The target is a tetratricopeptide repeat-containing protein from Filimonas: MKNTARFQHAFEAANDNNNHEAAIELYNLEIINDPNNYVAWNNRGISRVQLGIEQENRDLILDGISDFRKALEIADKNSIKGHDNAEANLEWANKILTDFD

Starting nanobody, numbered sequentially: QVQLQESGGGLVQPGGSLRLSCAASGFKISWLPIGWFRQAPGKEREFVAASSEFGGITNYADSVKGRFTISTDNAKNTVYLQMNSLNSGDTAVYYCAASNSPPFISTSSGGYGYWGQGTQVTVSS

Predicted complex (target, then binder):
Amino acid sequence: MKNTARFQHAFEAANDNNNHEAAIELYNLEIINDPNNYVAWNNRGISRVQLGIEQENRDLILDGISDFRKALEIADKNSIKGHDNAEANLEWANKILTDFD
Amino acid sequence: QVQLQESGGGLVQPGGSLRLSCAASGFKISWLPIGWFRQAPGKEREFVAASSEFGGITNYADSVKGRFTISTDNAKNTVYLQMNSLNSGDTAVYYCAASNSPPFISTSSGGYGYWGQGTQVTVSS
């Protein structure tokens, strides 16, 4: 996994500034540049779910779930930390989705 | 929008007990890790306790372990901090906060993006 300057800016937008809209846009560019960067997919998923909570937007929750599933699809079978996180994030997002209904 | 409001602070004698409440609106408390922080005059905001529904995880600062208990009431959408055996070192404004990087607990204030306005706890004889 390679950390670009853009990836780092996306991470900071979400985690340091609580700006999930900015983070999503930057992760979009990362995914275009490297569609196999499973961490970018996972982290976009987190920001999409968080924004969905903030905006009460069920579609954003669904988008985040799709991102977590893609991250899991990409992740290798080895014990990569990001892989484990995507499973927990999927469970988290599914719980929120259920509560929206 | 995501909102948090603390209550239950006040003046209490050393050795006494107090229960703080954190009422949430705009989200369900089961969705995000919830933390309690405190800030004494002239000091940095410090971690007190946090919990997450995911994994049933709780964590306490060493200075409050065994004396403070975090709990939740999902029906009232409220998180509580039960504070027992209070001493003068517990005097502070107490804040509740919701995570901006769930589902995992953080002991750093930077892991929280939504904050209440705080409630004062004063321990004096």
């Amino acid at each position: 996994m390679k950390n670009t300057a853009r990836f780092q800016h996306a991470f900071e937008a979400a985690n340091d500034n609580n700006n999930h809209e900015a983070a999503i846009e930057l992760y979009n560019l990362e995914i275009i540049n490297d569609p196999n960067n499973y961490v970018a997919w996972n982290n976009r998923g987190i920001s999409r779910v968080q924004l969905g909570i903030e905006q009460e937007n069920r579609d954003l929750i669904l988008d985040g779930i799709s991102d977590f599933r893609k991250a899991l699809e990409i992740a290798d079978k080895n014990s990569i930390k990001g892989h484990d996180n995507a499973e927990a994030n999927l469970e988290w997002a599914n719980k929120i989705l259920t509560d929206f209904d | 929008q995501v909102q948090l409001q603390e209550s239950g602070g006040g003046l209490v004698q050393p050795g006494g007990s107090l229960r703080l409440s954190c009422a949430a609106s705009g989200f369900k408390i089961s969705w995000l890790p919830i933390g309690w922080f405190r800030q004494a005059p002239g000091k940095e905001r410090e971690f007190v306790a946090a919990s997450s529904e995911f994994g049933g995880i709780t964590n306490y600062a060493d200075s409050v372990k065994g004396r403070f208990t975090i709990s939740t009431d999902n029906a009232k959408n409220t998180v509580y901090l039960q504070m027992n055996s209070l001493n003068s070192g517990d005097t502070a404004v107490y804040y509740c906060a919701a995570s901006n990087s769930p589902p995992f607990i953080s002991t750093s204030s930077g892991g929280y993006g939504y904050w209440g306005q705080g409630t004062q706890v004063t321990v004096s004889s």

All structures and binding effects here are computed predictions rather than measurements.

## Design 1

With aspartate in place of Ser30, phenylalanine in place of Leu32 and isoleucine in place of Tyr114, predicted binding is severely impaired. No reliable complex emerges. The binder's Ser30, in CDR1, sits near target Asp99, which could repel another carboxylate, and isoleucine cannot supply CDR3 Tyr114's hydrogen bond to target Glu54.

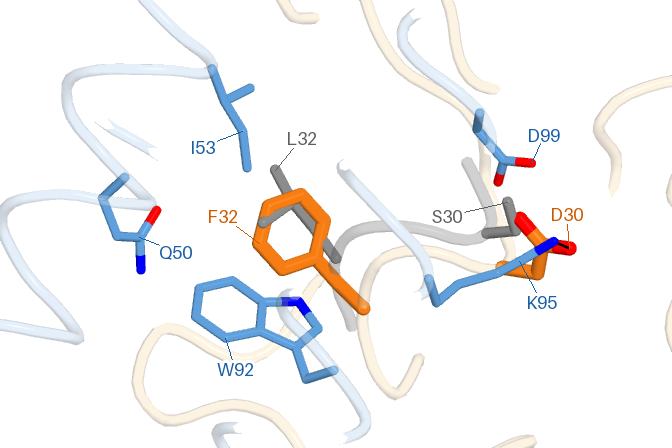
Phe32 and Asp30 near target Gln50, Ile53, Trp92 and Asp99, with old side chains gray, new ones orange and target residues blue. Each close-up shows one of several predicted models, with close polar atoms joined by dashes; the text follows the consensus of the predictions, so the two can differ.

## Design 2

Introducing serine in place of Gly26 and asparagine in place of Leu32 sharply decreases predicted affinity. The model cannot place this binder confidently. Both original CDR1 residues only graze the target, around Ile53, so their contacts explain little.

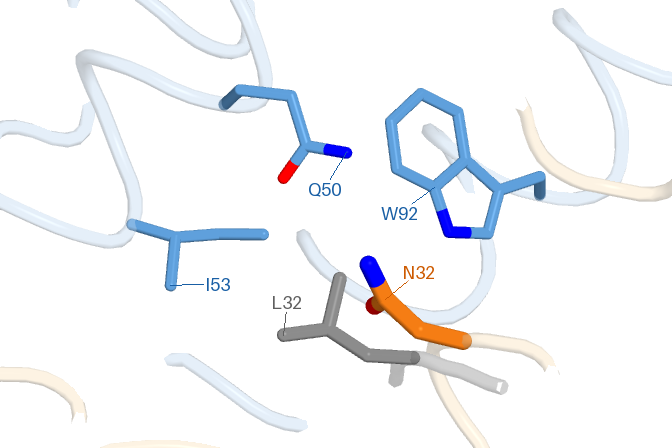
Asparagine in place of Leu32, by target Gln50, Ile53 and Trp92.

## Design 3

Leucine in place of Trp31, with serine in place of Phe104, seems to hurt modelled binding badly. No convincing pose remains. The binder's Trp31 lies against target Ile53, Ile96, Asp99 and Phe100 and hydrogen-bonds to Asp99. Leucine offers less surface and no side-chain donor, while serine gives up Phe104's ring against target Asn85 and Ala88.

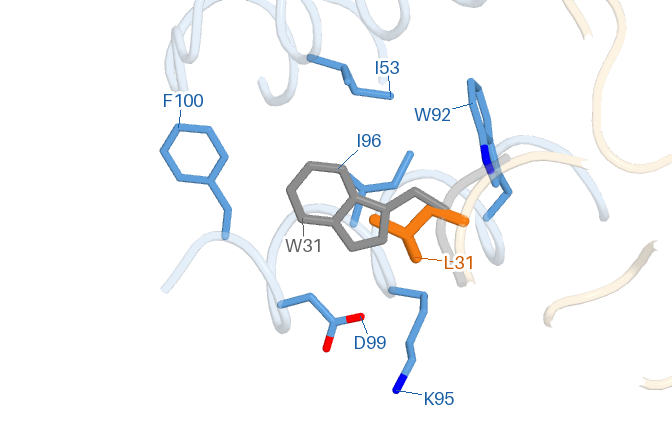
Leucine in place of Trp31, among target Ile53, Ile96, Asp99 and Phe100.

## Design 4

Threonine in place of Leu32 and glutamine in place of Tyr114 raise a flag for a large predicted affinity loss. The docking becomes uncertain. Glutamine can hydrogen-bond but lacks the ring that rests on target Glu54, though the position 32 mutation could equally be responsible.

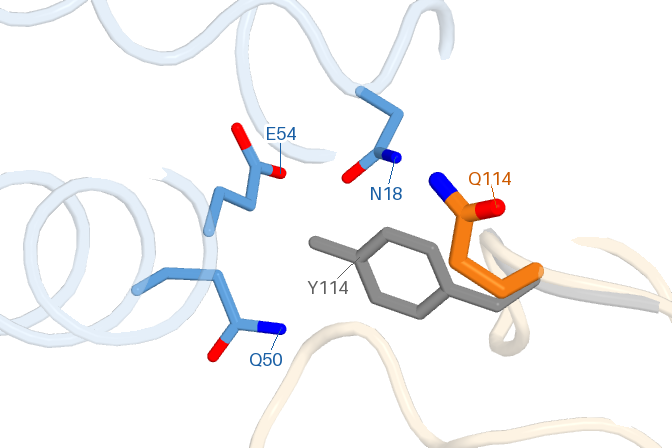
Gln114 by target Asn18, Gln50 and Glu54, with the variant laid onto the earlier pose.

## Design 5

Together, leucine in place of Phe27, leucine in place of Phe54 and serine in place of Gly113 give a predicted affinity that is heavily compromised. There is no dependable structure to inspect. Of the three, only CDR2's Phe54 has substantial contacts, with target Trp92 and Lys95, so losing that ring is a plausible cause.

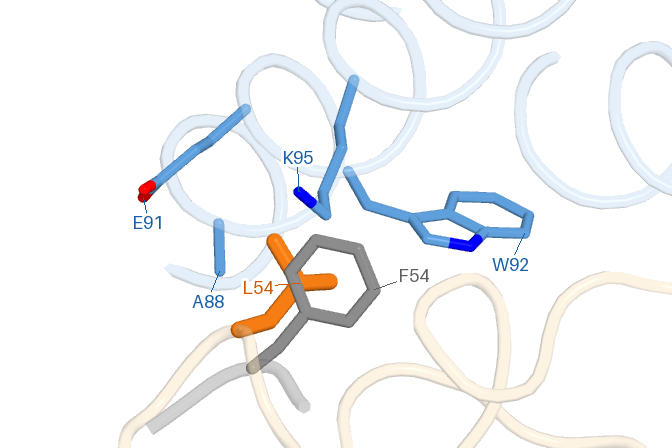
Leucine in place of Phe54, by target Trp92 and Lys95.

## Design 6

So, leucine in place of Pro103 and lysine in place of Gly110 versus the running best: the variant is predicted to bind tighter. Proline contacts target Ala88 and Trp92, whereas leucine covers Asn85 and Ala88. Lys110 brushes target Asp16, a suitable charge partner, and the backbone hydrogen bond to target Gln50 passes from the binder's Ser99 to Asn100. Both CDR3 mutations carry forward.

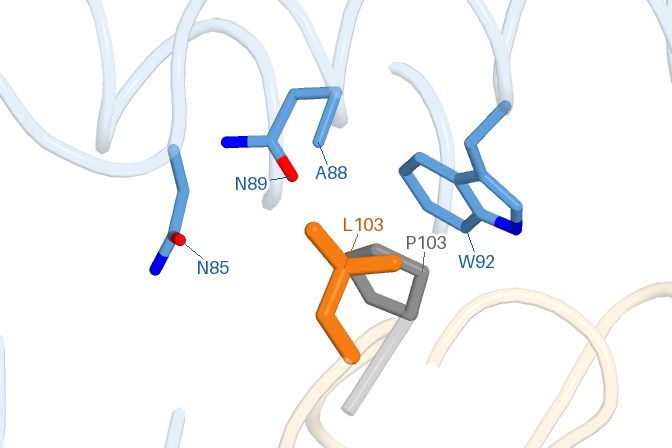
Leucine in place of Pro103, by target Asn85, Ala88 and Trp92.

## Design 7

Modelled binding with isoleucine in place of Leu32, tyrosine in place of Leu103 and proline in place of Lys110 is greatly impaired. No trustworthy pose is found. Tyrosine may be too bulky against target Asn85 and Ala88, and proline removes a positive charge while constraining CDR3.

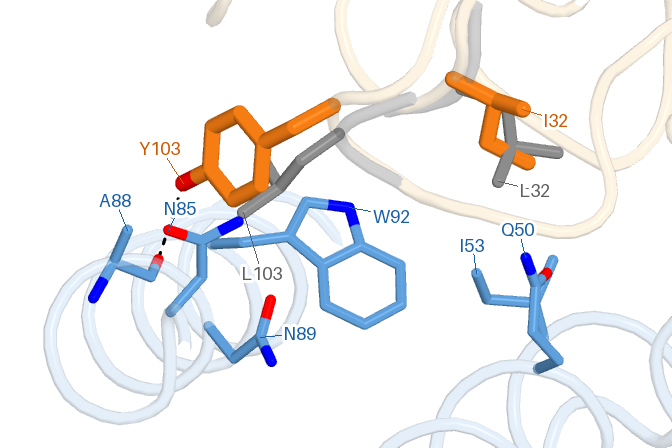
Tyr103 and Ile32 near target Gln50, Ile53, Asn85 and Ala88.

## Design 8

Introducing serine in place of Ile57, glycine in place of Ser99 and asparagine in place of Ser101 increases predicted affinity. Position 57 stays off the interface, Gly99 still skims target Gln50, and Asn101 extends light contact to target Asn15 and Ile46. The binder's Lys110 now settles against target Asp16, and Phe54 reaches target Ala88, perhaps reflecting better-seated loops. This becomes the running best.

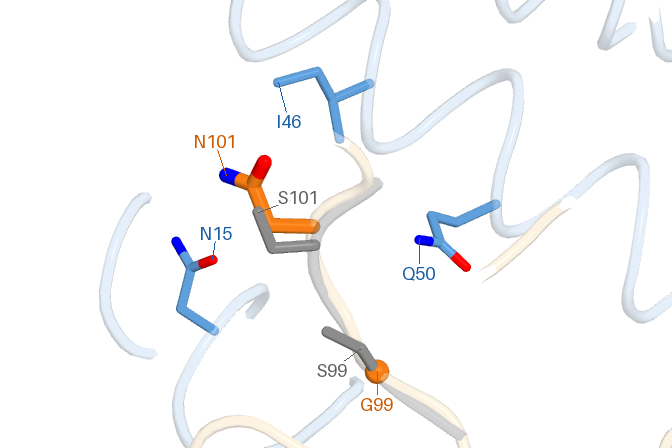
Asn101 and Gly99 near target Asn15, Ile46 and Gln50.

## Design 9

Isoleucine in place of Leu32, with asparagine in place of Phe54, looks very harmful to predicted binding. Isoleucine keeps leucine's faint contacts. Phe54 spans target Ala88, Glu91 and Trp92, but the small, polar asparagine retains only Trp92, making it the likelier culprit. The backbone hydrogen bond between binder Gly113 and target Asn18 also disappears.

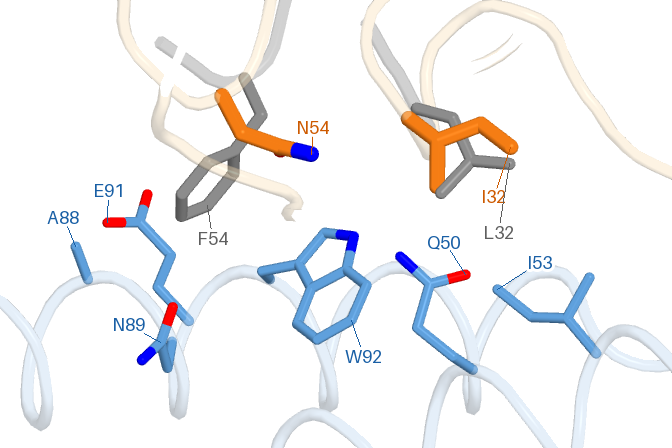
Asn54 and Ile32 near target Ile53, Ala88, Glu91 and Trp92.

## Design 10

Tyrosine in place of Phe54 and leucine in place of Phe104 get flagged as a possible no-op for predicted affinity. Tyrosine keeps a ring against target Glu91 and Trp92, trading Ala88 for Lys95. The binder's Phe104 has no steady contact by now, which may explain why leucine is tolerated. Neither mutation is kept.

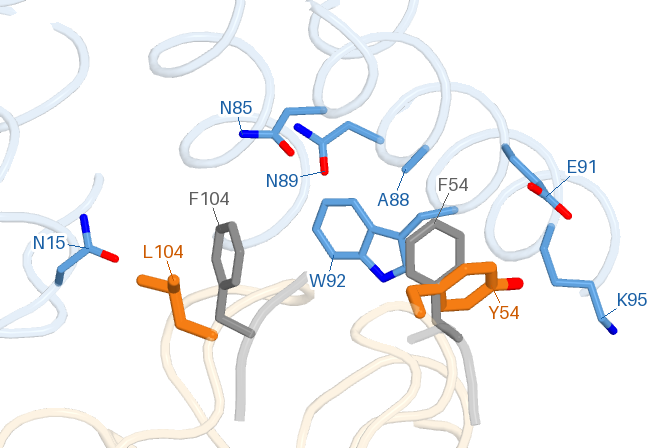
Tyr54 and Leu104 with target Asn15, Glu91, Trp92 and Lys95.

## Design 11

Introduced together, isoleucine in place of Leu32 and arginine in place of Pro102 leave predicted affinity roughly conserved. Arginine keeps proline's contact with target Trp92 and adds Ala88, but the binder's Asn100 loses its backbone bond to target Gln50, so the effects may cancel. Isoleucine's tolerance here points toward the other mutations in designs 7 and 9. The running best stands.

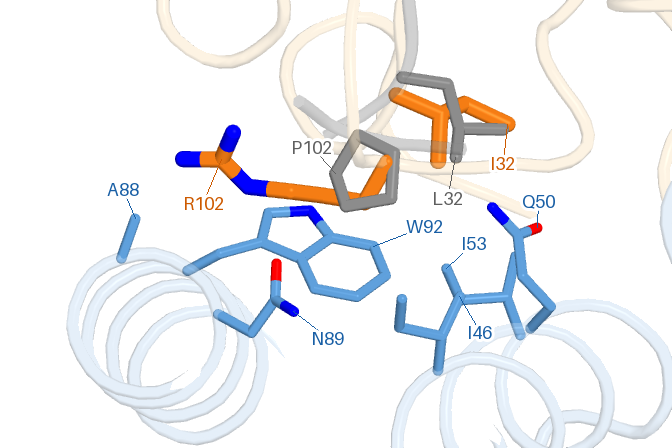
Arg102 and Ile32 near target Gln50, Ile53, Ala88 and Trp92.

## Design 12

Against the running best, a variant with asparagine in place of Leu32, asparagine in place of Gly99 and leucine in place of Gly113 is expected to bind far more weakly. Its placement is unresolved. The two glycines lie by target Gln50 and Asn18 respectively, and side chains there might crowd or reshape CDR3.

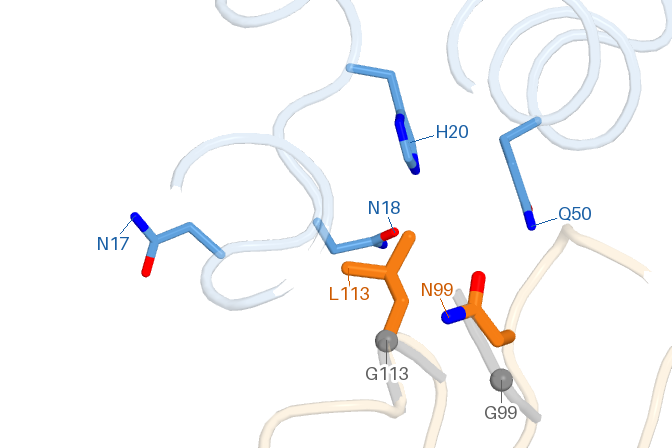
Leu113 and Asn99 near target Asn18 and Gln50, with the variant laid onto the earlier pose.

## Design 13

With leucine in place of Asn100, leucine in place of Pro102 and aspartate in place of Leu103, computed binding is strongly impaired. Leu100 keeps the backbone bond to target Gln50 but cannot replace asparagine's hydrogen bond to the target's Asn15 backbone. Leu102 still meets target Trp92, while the charged Asp103 largely abandons leucine's patch of target Asn85, Ala88 and Asn89.

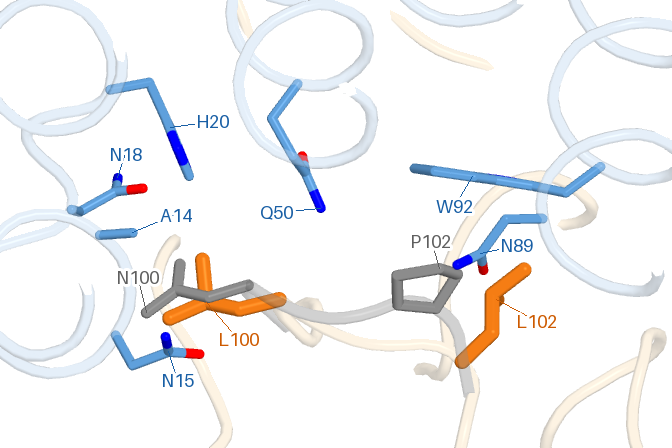
Leu100 and Leu102 near target Asn15, Gln50 and Trp92.

## Design 14

Introducing lysine in place of Phe54, valine in place of Leu103 and arginine in place of Gly113 greatly decreases predicted affinity. Lys54 and Arg113 form salt bridges with target Glu91 and Glu54 respectively, but exposed ion pairs often contribute little. Meanwhile an aromatic ring is gone, the shorter valine hardly reaches target Ala88 and Asn89, and the binder's Trp31 loses target Phe100.

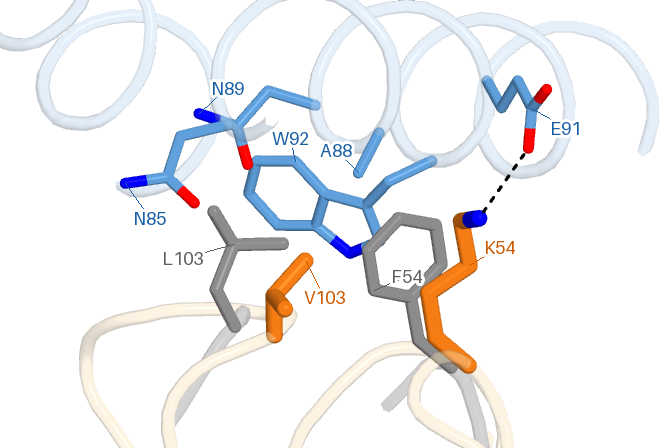
Lys54 and Val103 near target Ala88, Asn89, Glu91 and Trp92.

## Design 15

Tyrosine in place of Phe54, asparagine in place of Gly99 and phenylalanine in place of Leu103 appear to hurt predicted binding severely. Tyr54 repeats its tolerated contacts from design 10, so suspicion falls on the others. Asn99 gains nothing at target Gln50, Phe103 shifts from target Asn85 toward Trp92, and the binder's Lys110 comes off target Asp16.

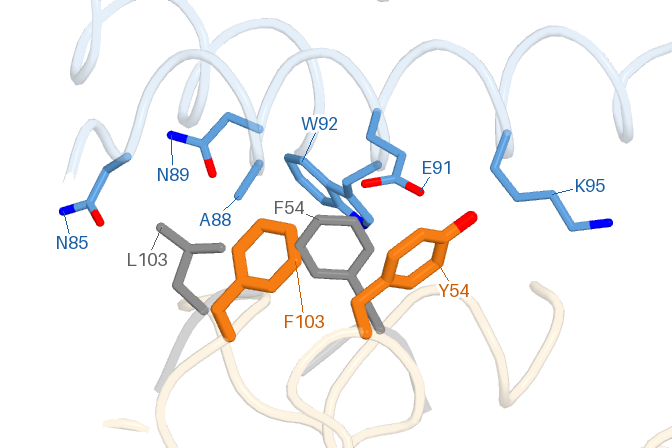
Tyr54 and Phe103 by target Asn85, Ala88, Trp92 and Lys95.

## Design 16

The flag on tyrosine in place of Ser30, leucine in place of Gly99 and aspartate in place of Lys110 is a major predicted affinity loss. The model settles on no clear complex. Aspartate could repel lysine's former partner, target Asp16, and the other mutations add bulk near target Lys95 and Gln50.

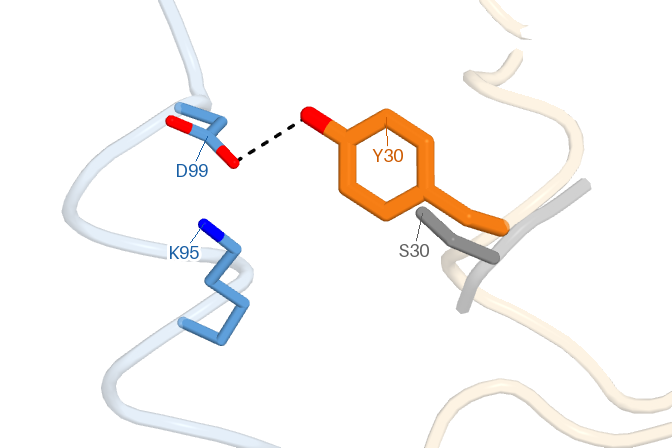
Tyrosine in place of Ser30, by target Lys95 and Asp99.

## Design 17

Serine in place of Gly99 and glycine in place of Lys110 give a predicted affinity that is compromised. Both restore starting residues. Serine skims target Gln50 just as glycine does, while Gly110 loses lysine's close contact with target Asp16. That suggests lysine is useful, though the two mutations are not separated.

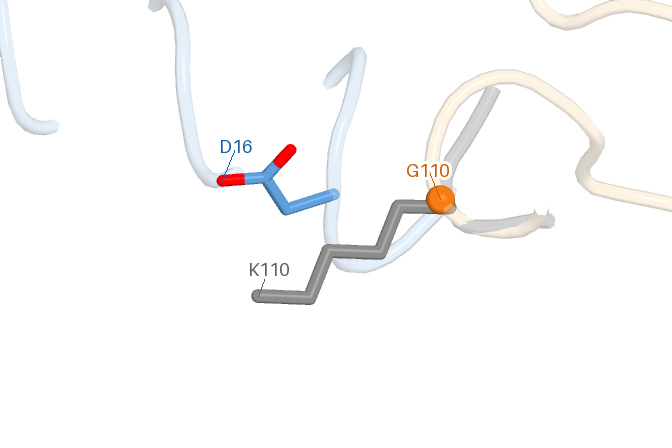
Glycine in place of Lys110, by target Asp16.

## Design 18

So, leucine in place of Gly55 and leucine in place of Ile105 versus the running best: the variant binds tighter in the prediction. Neither position steadily touches the target before or after, so any effect is probably indirect. The binder's Tyr114 regains packing against target Glu54, while Phe54 leaves target Ala88. Both mutations are kept.

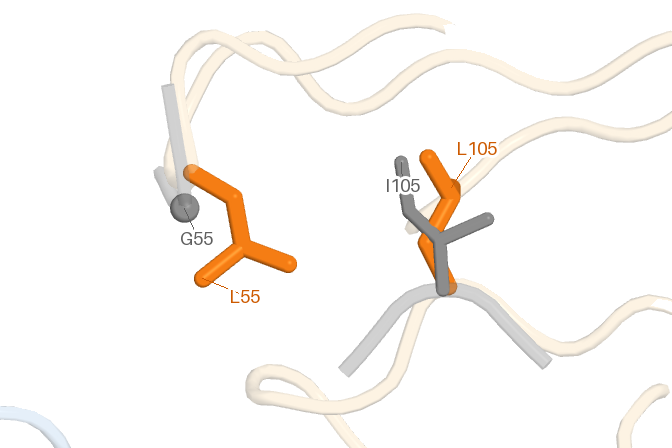
Leu55 and Leu105, with no target residue close enough to draw.

## What the predictions favor

Design 18 is the overall best, predicted to bind far better than the start: QVQLQESGGGLVQPGGSLRLSCAASGFKISWLPIGWFRQAPGKEREFVAASSEFLGSTNYADSVKGRFTISTDNAKNTVYLQMNSLNSGDTAVYYCAAGNNPLFLSTSSKGYGYWGQGTQVTVSS

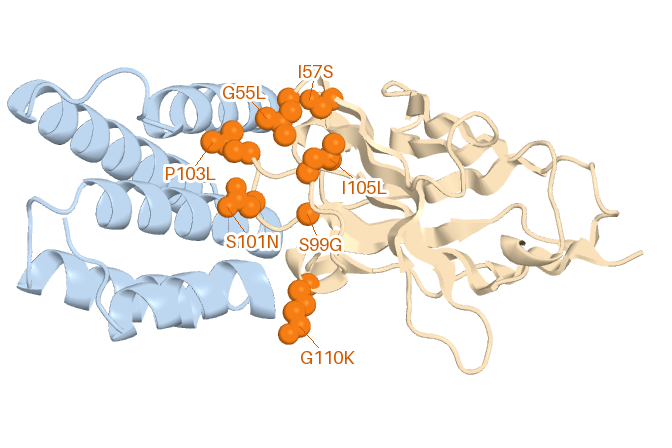
The final complex, with the target pale blue, the binder pale orange and mutated side chains as orange spheres.

Every design changes several residues, so individual preferences are inferences. The predictions favor tryptophan at binder position 31, covering target Ile53, Ile96 and Phe100 and hydrogen-bonding to Asp99, which the binder's Lys28 also contacts. Position 54 suits an aromatic ring against target Glu91, Trp92 and Lys95.

In CDR3, they favor Asn100 for hydrogen bonds to target Ala14, Asn15 and Gln50, proline or arginine at 102 against target Trp92, and a medium-sized hydrophobe, Leu103, on target Asn85, Ala88 and Asn89. Glycine suits 99 and 113, lysine suits 110 near target Asp16, and Tyr114 offers a ring and a hydroxyl to target Glu54.

They disfavor losing the aromatics at 31, 54 or 114, enlarging either glycine, putting aromatic, shorter or acidic side chains at 103, placing an acid near target Asp16, and trading close packing for salt bridges.